# Designing an antibody against Pyrin domain-containing protein 1

An arginine sits in a surface loop of human Pyrin domain-containing protein 1, between a leucine and a glutamate. Its long side chain offers both a hydrocarbon stem to lean against and a charged tip to pair with. This loop and the neighbouring helical surface form the site for our antibody Fv.

Target sequence: MGTKREAILKVLENLTPEELKKFKMKLGTVPLREGFERIPRGALGQLDIVDLTDKLVASYYEDYAAELVVAVLRDMRMLEEAARLQRAA

Starting antibody: VH: EVQLVQSGAEVKKPGSSVKVSCKASGGIFRNYIFSWVRQAPGQGLEWMGGIVLLYGKINYAQKFQGRVTITADESTSTAYMELSSLRSEDTAVYYCAREPVVEFLVDTYDDSWGQGTLVTVSS VL: NFMLTQPHSVSESPGKTVTISCTRSSGSIGDYYVYWYQQRPGSAPTTVIYRNTERQSGVPDRFSGSIDSSSNSASLTISGLKTEDEADYYCQSGGSSSSGSVFGGGTKLTVL

Predicted structure:
Amino acid sequence: MGTKREAILKVLENLTPEELKKFKMKLGTVPLREGFERIPRGALGQLDIVDLTDKLVASYYEDYAAELVVAVLRDMRMLEEAARLQRAA
Amino acid sequence: EVQLVQSGAEVKKPGSSVKVSCKASGGIFRNYIFSWVRQAPGQGLEWMGGIVLLYGKINYAQKFQGRVTITADESTSTAYMELSSLRSEDTAVYYCAREPVVEFLVDTYDDSWGQGTLVTVSS
Amino acid sequence: NFMLTQPHSVSESPGKTVTISCTRSSGSIGDYYVYWYQQRPGSAPTTVIYRNTERQSGVPDRFSGSIDSSSNSASLTISGLKTEDEADYYCQSGGSSSSGSVFGGGTKLTVL
């Protein structure tokens, strides 16, 4: 428990403020698996990295949250960061 | 190879119930979403519901709510669908299908469909 | 709840291109993955496209999936049509836990 949460946190901590802003924007449009709710954009904008990580895990569970973060990073063309998270997860 | 093998065809009376099994081989059973889909003669595909063991979630189509029960037995790698209060319009081929819950665990998206189970409801 | 609407049938000549639409009645088509299935008579369906645009293993690259937010629809495009492409095609998409999943009504593709 928490291993994928810590991997998500580590990747998000290494984003620049500009990359984090873009990440939150992309998270608002990435396609979801059936049965999950989109986190409203208003709920994302004020979250620091720790709170964002916790929100992702609470909303999507650890396994899917990690997959979703990888998908968003790939969409941002941040392939090295996505690969590191996939290996750690 | 990945296979879903369903129980055999059944003939049922109106008002009774049917329980169709779907035995999976290949992959780790709890890492998949299992769905039940039916197709009446000459008609399209109709989603009935699905189960995600990894999250402990079961969803049913509203049309079948109260009549359908979806379960799974991880120890036998078998998913089940039971439909009660059968009517003639429930005559259909019933399919199980699976897809990975998490893409990380597969090199290839290894979804599959069972061969189908014909359930005939007649008086 | 929502519906996915497909044309009942489409036809086209061998070698040509056909596009099968899948229009979502409520909510955004871009919010949840769209899947495409092929079904030949007497057989179980098989997956052609998963997660909007990904081709299943063994599916030729002349099959492609796309999403159009402006028309709130998904499309399956088949180029270089072959007679073996003649089949029924279904789209599928879902929603939140309360919405479940839905198939489109199906499209019979005839290759003339």
């Amino acid at each position: 428990m928490g291993t994928k949460r810590e991997a998500i946190l580590k990747v998000l901590e290494n984003l620049t403020p500009e990359e984090l802003k873009k990440f939150k924007m992309k998270l608002g449009t990435v396609p979801l698996r059936e049965g999950f709710e989109r986190i409203p954009r208003g709920a994302l904008g004020q979250l620091d990295i720790v709170d964002l990580t916790d929100k992702l895990v609470a909303s999507y569970y650890e396994d899917y949250a990690a997959e979703l973060v990888v998908a968003v990073l790939r969409d941002m063309r941040m392939l090295e960061e996505a690969a590191r998270l996939q290996r750690a997860a | 190879e990945v296979q879903l093998v369903q129980s055999g065809a059944e003939v049922k009376k109106p008002g009774s119930s049917v329980k169709v099994s779907c035995k999976a081989s290949g992959g780790i059973f709890r890492n998949y979403i299992f769905s039940w889909v039916r197709q009446a003669p000459g008609q399209g595909l109709e989603w009935m519901g699905g189960i995600v063991l990894l999250y402990g979630k079961i969803n049913y189509a509203q049309k079948f709510q109260g009549r359908v029960t979806i379960t799974a037995d991880e120890s036998t790698s078998t998913a089940y669908m039971e439909l009660s209060s059968l009517r003639s319009e429930d005559t259909a081929v019933y399919y199980c299908a699976r897809e990975p819950v998490v893409e990380f665990l597969v090199d290839t998206y290894d979804d599959s469909w069972g061969q189908g189970t014909l359930v005939t409801v007649s008086s | 709840n929502f519906m996915l609407t497909q044309p009942h049938s489409v036809s086209e000549s061998p070698g040509k291109t056909v596009t099968i639409s899948c229009t979502r009645s409520s909510g955004s088509i871009g919010d949840y993955y769209v899947y495409w299935y092929q079904q030949r008579p007497g057989s179980a369906p098989t997956t052609v496209i998963y997660r909007n645009t990904e081709r299943q293993s063994g599916v030729p690259d002349r099959f492609s999936g796309s999403i159009d937010s402006s028309s709130n629809s998904a499309s399956l495009t088949i180029s270089g049509l072959k007679t073996e492409d003649e089949a029924d095609y279904y789209c599928q998409s879902g929603g939140s836990s309360s919405s479940g999943s839905v198939f489109g009504g199906g499209t019979k593709l005839t290759v003339l």

Numbering is sequential along each chain rather than following an antibody scheme. Antibody residues are marked heavy or light, and all others belong to the target. Every structure and shift in binding described here comes from computation, with no confirmation by measurement.

In the starting model, that arginine, target Arg33, forms a salt bridge with heavy Glu99. The light chain follows the target loop from Pro31 to Arg38, while heavy CDR-H3 reaches the helix around Glu67. This antibody is our first lead, and each design modifies whichever lead is current.

## Light Arg51 to Thr, light Ser101 to Tyr

Problem: What happens when CDR-L2 loses a charge and CDR-L3 gains a ring?

Solution: Predicted affinity falls sharply. Light Arg51 originally pairs with target Glu67, and light Ser101 rests against Glu34. The new pose is too uncertain to interpret, though a lost salt bridge or crowding could be responsible. Both changes are dropped.

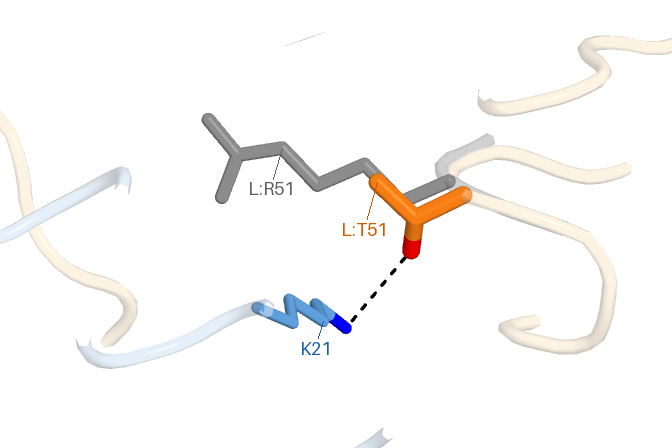
Light Arg51 to Thr, with the old binder overlaid on the new pose, the old side chain gray, the new orange and target Lys21 blue. These views use one predicted model apiece and draw its polar contacts as dashes; the text counts only contacts that most of the models share.

## Heavy Tyr55 to Pro

Problem: How does proline compare with an aromatic side chain in CDR-H2?

Solution: Predicted binding is essentially unchanged. Tyrosine lies against target Phe36 and Tyr61, whereas proline reaches only Tyr61. Heavy Lys57 now touches both rings, perhaps offsetting losses here and elsewhere. The current lead stays.

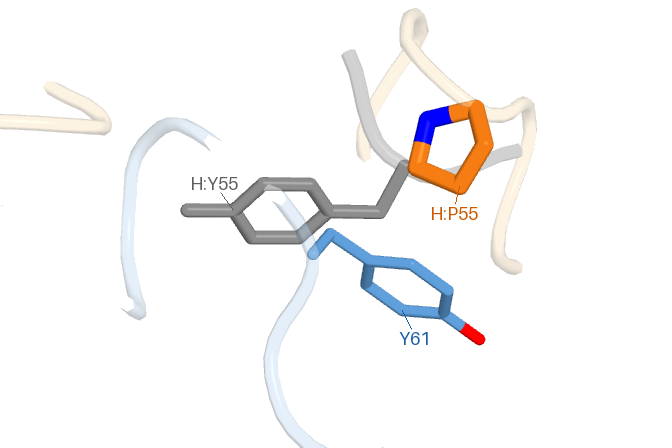
Heavy Tyr55 to Pro beside target Tyr61, with the old binder overlaid on the new pose.

## Heavy Glu103 to Pro, light Ser98 to Lys

Problem: What follows from removing an acid in CDR-H3 and adding a base in CDR-L3?

Solution: The pair is predicted to be neutral and is not kept. Proline removes a negative charge near target Glu67 and rests against that residue, but loses the backbone hydrogen bond to it. These effects may cancel. Light position 98 makes no lasting target contact either way.

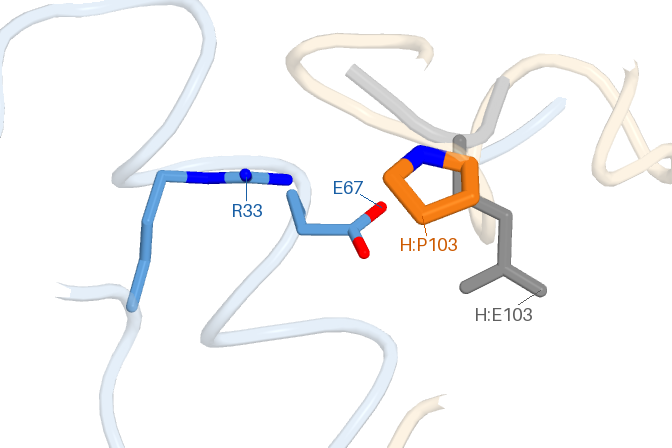
Heavy Glu103 to Pro, with target Arg33 and Glu67.

## Heavy Val102 to Gln

Problem: What does a longer, polar side chain do here in CDR-H3?

Solution: The design ranks about the same, so valine stays. Valine touches target Asp63, while glutamine reaches Glu67. Heavy Tyr55 gains a hydrogen bond to Arg33 as heavy Pro100 loses one, suggesting an even trade.

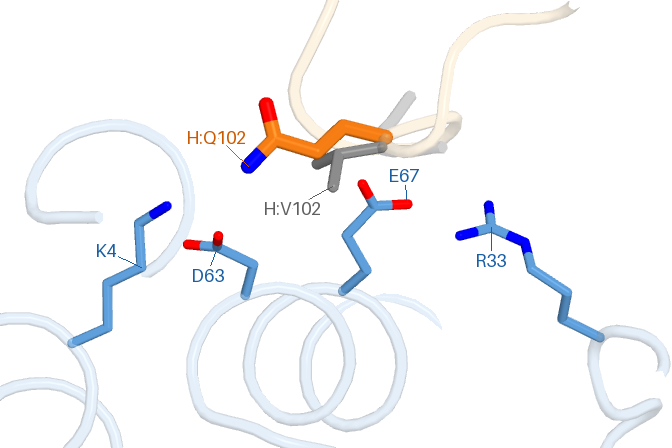
Heavy Val102 to Gln, with target Lys4, Arg33, Asp63 and Glu67.

## Heavy Leu54 to Arg, light Gly94 to His

Problem: How do polar replacements fare beside the target's acids?

Solution: Predicted affinity is slightly lower, and the lead stands. The original residues only graze the target. Arginine now forms a salt bridge with Asp63, and histidine a hydrogen bond with Glu34. However, the arginine also approaches positively charged Lys4, and heavy Lys57 loses its bond to Gly35, which may outweigh the gains.

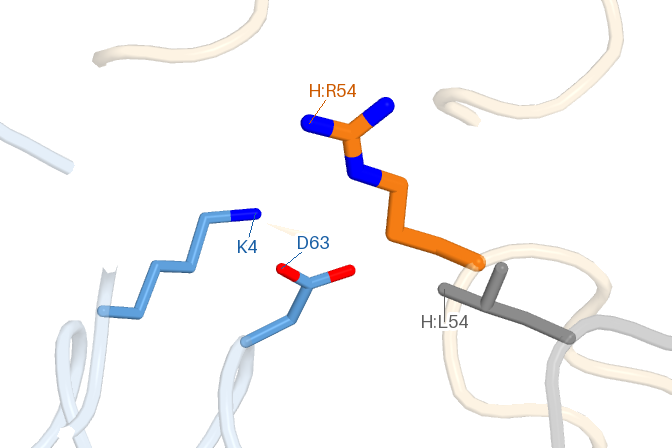
Heavy Leu54 to Arg, with target Lys4 and Asp63.

## Heavy Val101 to Tyr, heavy Val102 to Asn

Problem: What if adjacent CDR-H3 valines become a ring and an amide?

Solution: Predicted binding is reduced, so both valines remain. Tyrosine adds contacts with target Arg33, Asp63 and Tyr64, and asparagine bonds to the Asp63 backbone. Meanwhile heavy Tyr55, heavy Lys57 and heavy Pro100 lose contacts along the target loop, suggesting that the newcomers displace their neighbours.

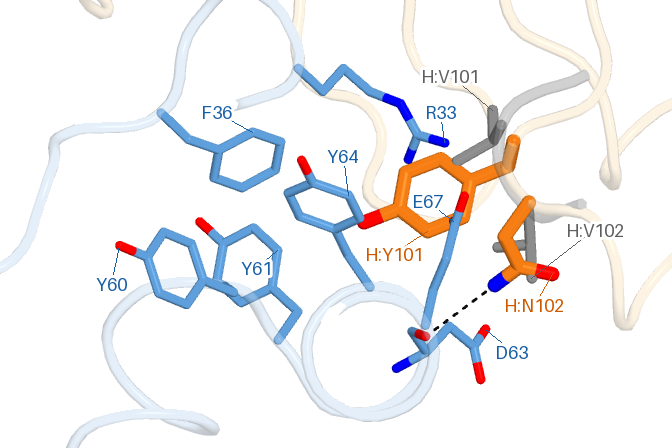
Heavy Val101 to Tyr and heavy Val102 to Asn, with target residues including Arg33, Asp63, Tyr64 and Glu67.

## Light Gly30 to Tyr, light Ser96 to Arg

Problem: How does the light chain respond when two small residues grow?

Solution: The design ranks far worse and is discarded. In the lead, light Gly30 skims target Thr29 and Pro31, and light Ser96 hydrogen-bonds to Glu37. No reliable pose emerges afterwards, so crowding or lost glycine flexibility is only a guess.

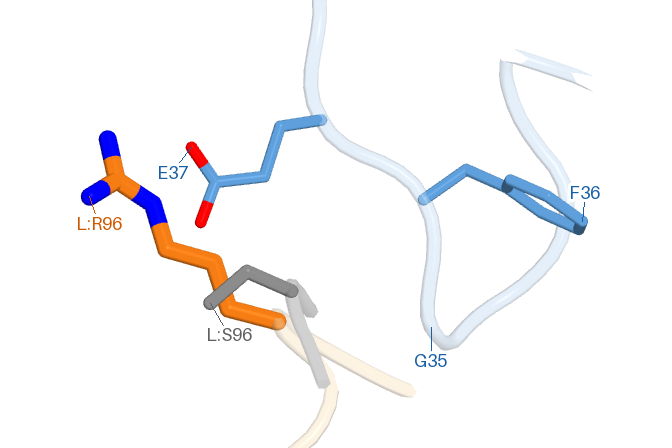
Light Ser96 to Arg, with target Gly35, Phe36 and Glu37.

## Heavy Tyr55 to Phe, light Tyr33 to Trp

Problem: What comes of exchanging two tyrosines for other aromatics?

Solution: Predicted affinity rises, making this the current lead. Phenylalanine keeps target Phe36 and Tyr61 and adds Tyr64, an aromatic patch that may suit a ring without a hydroxyl. Tryptophan retains Pro31 and the backbone bond to Leu32, but no longer presses against Leu32 or Arg33. Neither change can be credited alone.

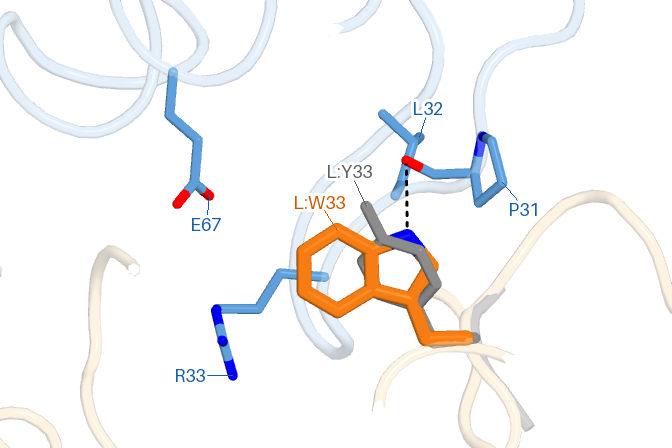
Light Tyr33 to Trp, with target Pro31, Leu32, Arg33 and Glu67.

## Heavy Leu54 to Phe, light Gly95 to Tyr

Problem: What do extra rings in CDR-H2 and CDR-L3 do?

Solution: They are predicted to be deleterious and are dropped. Phenylalanine meets target Asp63 more fully than leucine does. But light Gly95 bonds backbone to backbone with Gly35, and tyrosine loses that bond, possibly because such a close approach leaves little room for a side chain.

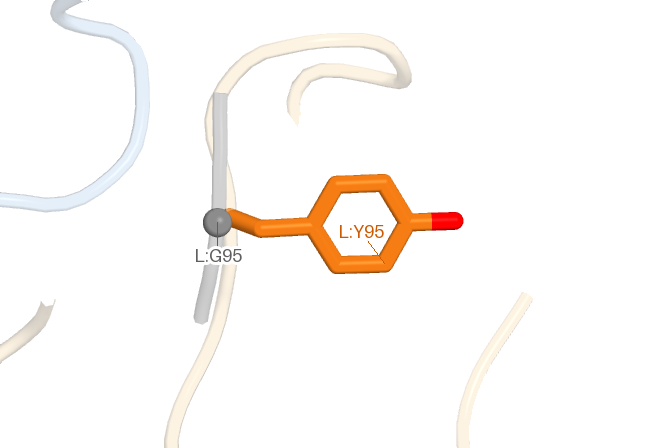
Light Gly95 to Tyr, with no target residue near enough to draw.

## Heavy Ile33 to Val, light Asp31 to Tyr

Problem: What if CDR-H1 is trimmed while CDR-L1 swaps an acid for a ring?

Solution: Predicted binding is improved, and both changes enter the lead. Valine largely withdraws from target Arg33. Tyrosine gives up the salt bridge to Arg38 but lies against Thr29 and Arg38, while its backbone bonds to Arg38 and still to Leu32. This broader contact may help, although valine's share is unresolved.

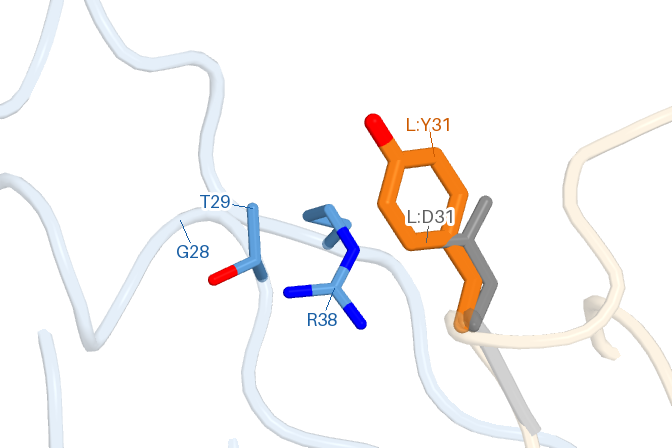
Light Asp31 to Tyr, with target Gly28, Thr29 and Arg38.

## Heavy Glu103 to Leu, light Tyr32 to His

Problem: How does an uncharged CDR-H3 residue combine with a smaller CDR-L1 ring?

Solution: Predicted affinity falls, and neither is kept. Leucine preserves the backbone bond to target Glu67 without the like charge. Histidine, however, touches only Leu32, whereas tyrosine spans Leu32 to Glu34 and bonds to the Phe36 backbone. That shrinking footprint seems the likelier cause.

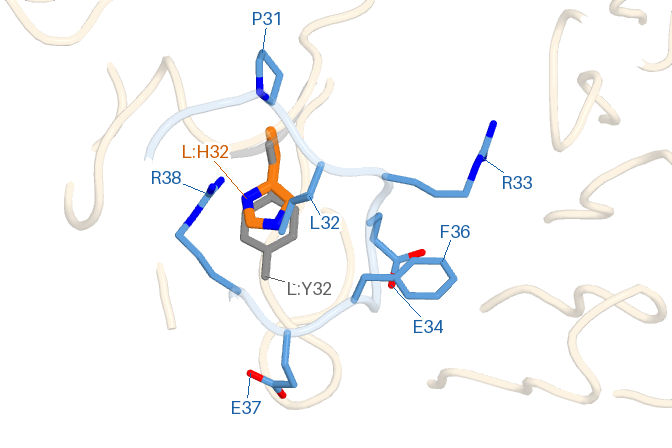
Light Tyr32 to His, with target residues including Leu32, Arg33, Glu34 and Phe36.

## Light Trp33 to Tyr, light Ser97 to Ile

Problem: What happens when tyrosine returns alongside a greasier CDR-L3 residue?

Solution: Predicted binding is about unchanged, leaving the lead in place. Tyrosine regains packing against target Leu32 and Arg33, while isoleucine loosens serine's contact with Gly35. The effects may balance, or both may be small.

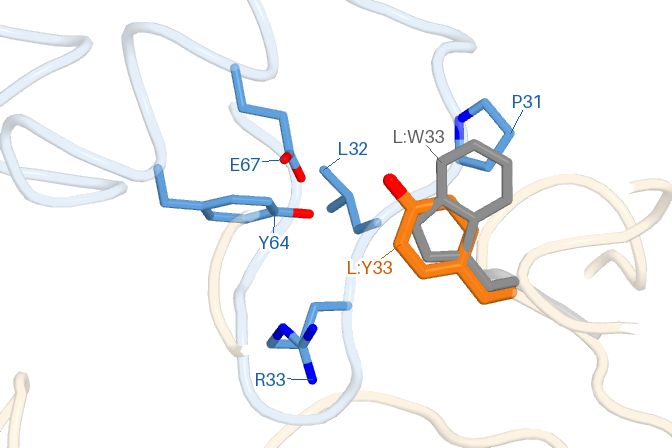
Light Trp33 to Tyr, with target Pro31, Leu32, Arg33, Tyr64 and Glu67.

## Light Ser98 to Lys

Problem: What does this lysine do by itself?

Solution: It is predicted to be neutral and is not adopted. Neither serine nor lysine holds a steady contact with the target, which probably explains the indifference. Heavy Glu103 picks up a salt bridge to target Arg74 without evident benefit.

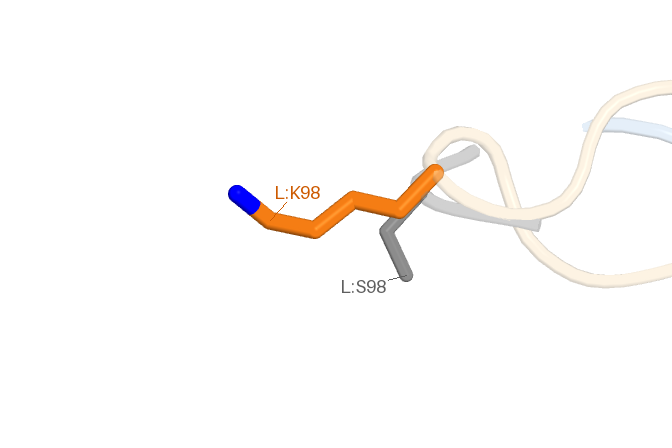
Light Ser98 to Lys, with no target residue within drawing range.

## Heavy Val101 to Trp

Problem: How does the largest side chain fare at this CDR-H3 position?

Solution: Predicted affinity is lower, so valine stays. Tryptophan keeps the lead's backbone bond to target Arg33 and spreads over Phe36, Tyr61 and Tyr64. Heavy Phe55 loses Phe36 and Tyr64 in turn. As with tyrosine earlier, a ring here appears to compete for an occupied patch.

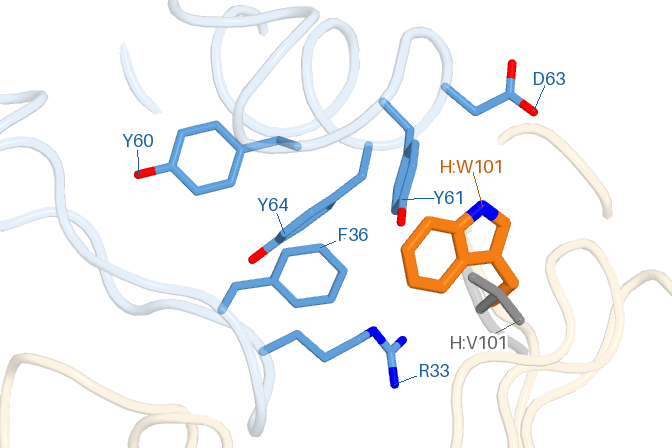
Heavy Val101 to Trp, with target residues including Arg33, Phe36, Tyr61 and Tyr64.

## Light Tyr31 to Asp, light Trp33 to Tyr

Problem: What if CDR-L1 reverts to its starting sequence?

Solution: The design ranks about level with the current lead, which is retained. Aspartate trades packing on target Thr29 and Arg38 for the old salt bridge, and both positions keep their backbone bonds to Leu32. The earlier gains may therefore owe something to their heavy-chain changes.

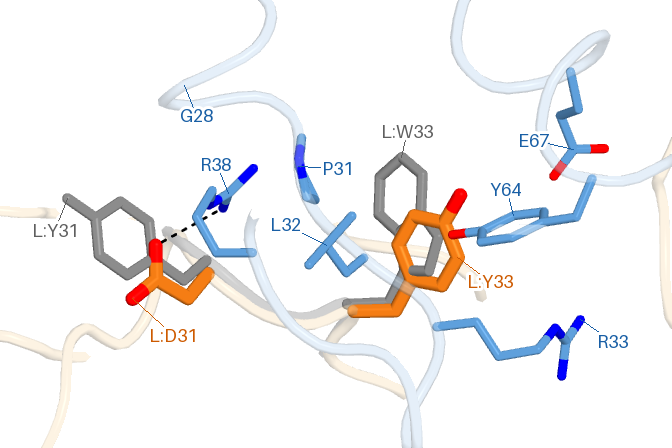
Light Tyr31 to Asp and light Trp33 to Tyr, with target residues including Pro31, Leu32, Arg33 and Arg38.

## Heavy Asp111 to His

Problem: What is the effect of replacing this CDR-H3 acid with histidine?

Solution: The change is predicted to be beneficial and joins the lead. Neither residue steadily touches the target, so direct contacts do not explain it. Light Trp33 now settles against target Leu32 and Arg33, hinting at an indirect effect on loop shape or charge.

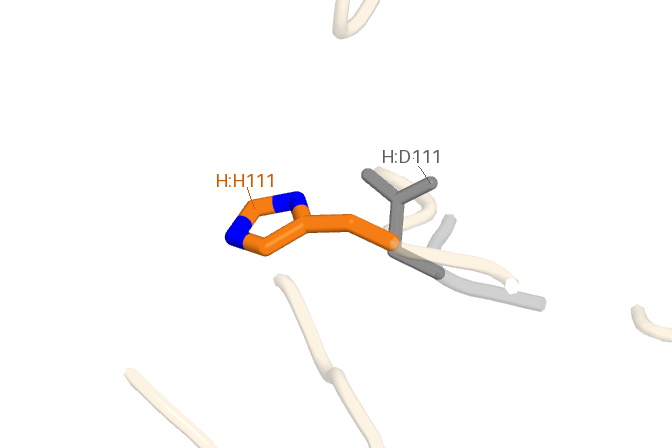
Heavy Asp111 to His, with no target residue close enough to show.

## Heavy Val33 to Ile, light Tyr31 to Asp

Problem: How does undoing this earlier pair affect the new lead?

Solution: Predicted binding is reduced, and the reversal is rejected. Isoleucine returns to target Arg33 and aspartate pairs with Arg38, but tyrosine's packing disappears, as do hydrogen bonds from heavy Lys57 to Gly35 and heavy Asn59 to Glu34. The result again supports valine and tyrosine together without separating them.

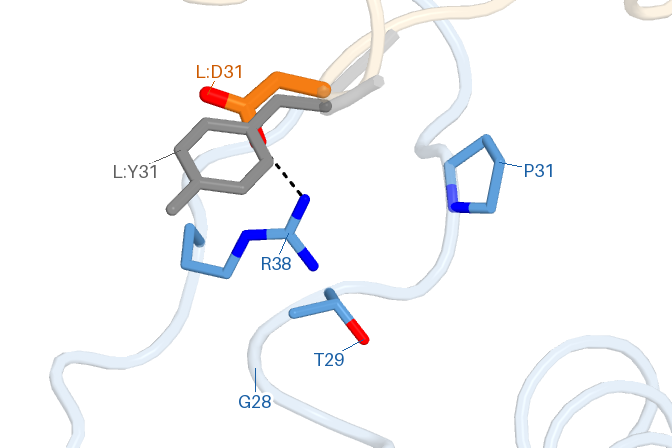
Light Tyr31 to Asp, with target Gly28, Thr29, Pro31 and Arg38.

## Heavy Phe104 to Thr, light Ser101 to Asn

Problem: What happens when a CDR-H3 residue shrinks and a CDR-L3 residue grows?

Solution: The design ranks worse and is set aside. Phenylalanine covers target Ala66, Glu67, Val70, Gln86 and Ala89, whereas threonine reaches only Gln86. Asparagine's closer contact with Glu34 apparently cannot make up for uncovering this partly hydrophobic surface.

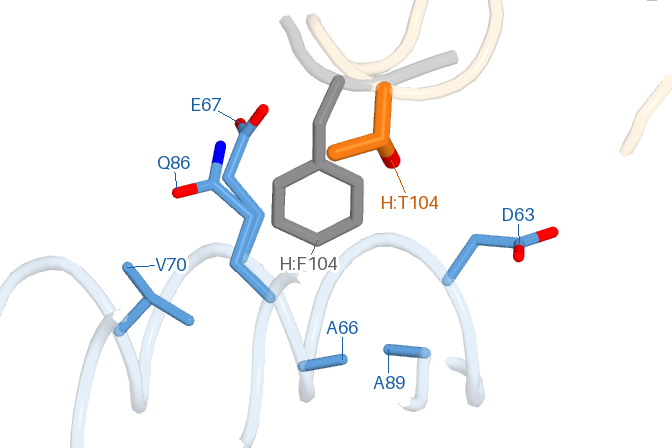
Heavy Phe104 to Thr, with target Asp63, Ala66, Glu67, Val70, Gln86 and Ala89.

## Heavy Glu103 to Pro

Problem: What does this proline do on its own?

Solution: Predicted affinity falls, so glutamate remains. Proline has no backbone NH and loses the hydrogen bond to target Glu67. Heavy Lys57 and light Ser97 also lose their bonds to Gly35. Since the earlier design containing this proline is neutral, its cost seems to depend on the surrounding sequence.

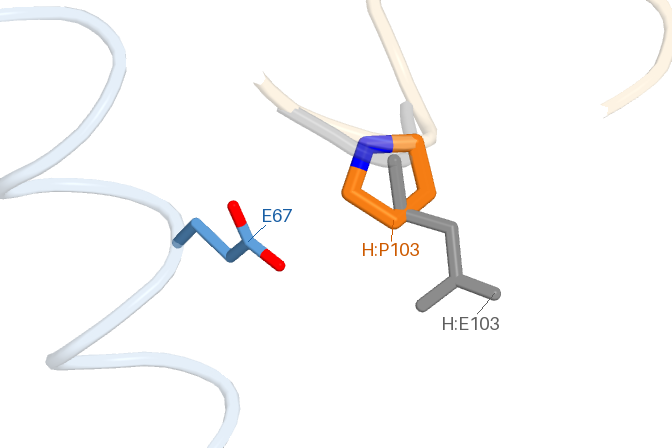
Heavy Glu103 to Pro beside target Glu67.

## The final design and what the target wants

The best design carries heavy Ile33 to Val, heavy Tyr55 to Phe, heavy Asp111 to His, light Asp31 to Tyr and light Tyr33 to Trp. It ranks far better than the start, and its interface is modelled with confidence.

Final antibody: VH: EVQLVQSGAEVKKPGSSVKVSCKASGGIFRNYVFSWVRQAPGQGLEWMGGIVLLFGKINYAQKFQGRVTITADESTSTAYMELSSLRSEDTAVYYCAREPVVEFLVDTYDHSWGQGTLVTVSS VL: NFMLTQPHSVSESPGKTVTISCTRSSGSIGYYWVYWYQQRPGSAPTTVIYRNTERQSGVPDRFSGSIDSSSNSASLTISGLKTEDEADYYCQSGGSSSSGSVFGGGTKLTVL

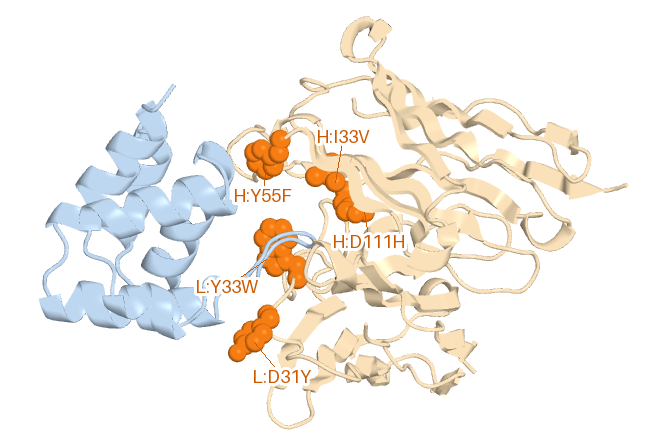
The final complex, with the target pale blue, the antibody pale orange and side chains that differ from the start as orange spheres.

Along the target loop, the predictions favor close backbone pairing. Light positions 31 and 33 bond to Leu32, and light Gly95 to Gly35. Light position 33 accepts tyrosine or tryptophan, light position 32 appears to prefer tyrosine, and light Tyr31 is favored together with heavy Val33. Target Arg33 is met by an acid, heavy Glu99, and by the CDR-H3 backbone.

Elsewhere, they favor one hydrophobic ring per patch: heavy Phe55 against target Phe36, Tyr61 and Tyr64, although proline is tolerated there in the starting antibody, and heavy Phe104 near Val70. Target Glu67 pairs with positively charged light Arg51 and the backbone of heavy Glu103. Histidine is favored at heavy position 111, away from direct contact.

The predictions argue against rings at heavy position 101 and against proline at heavy position 103 in the final background. Paired changes also suggest caution with bulky residues at light positions 30, 95, 96 and 101. On this target, added contacts tend not to raise predicted affinity when they displace those already in place.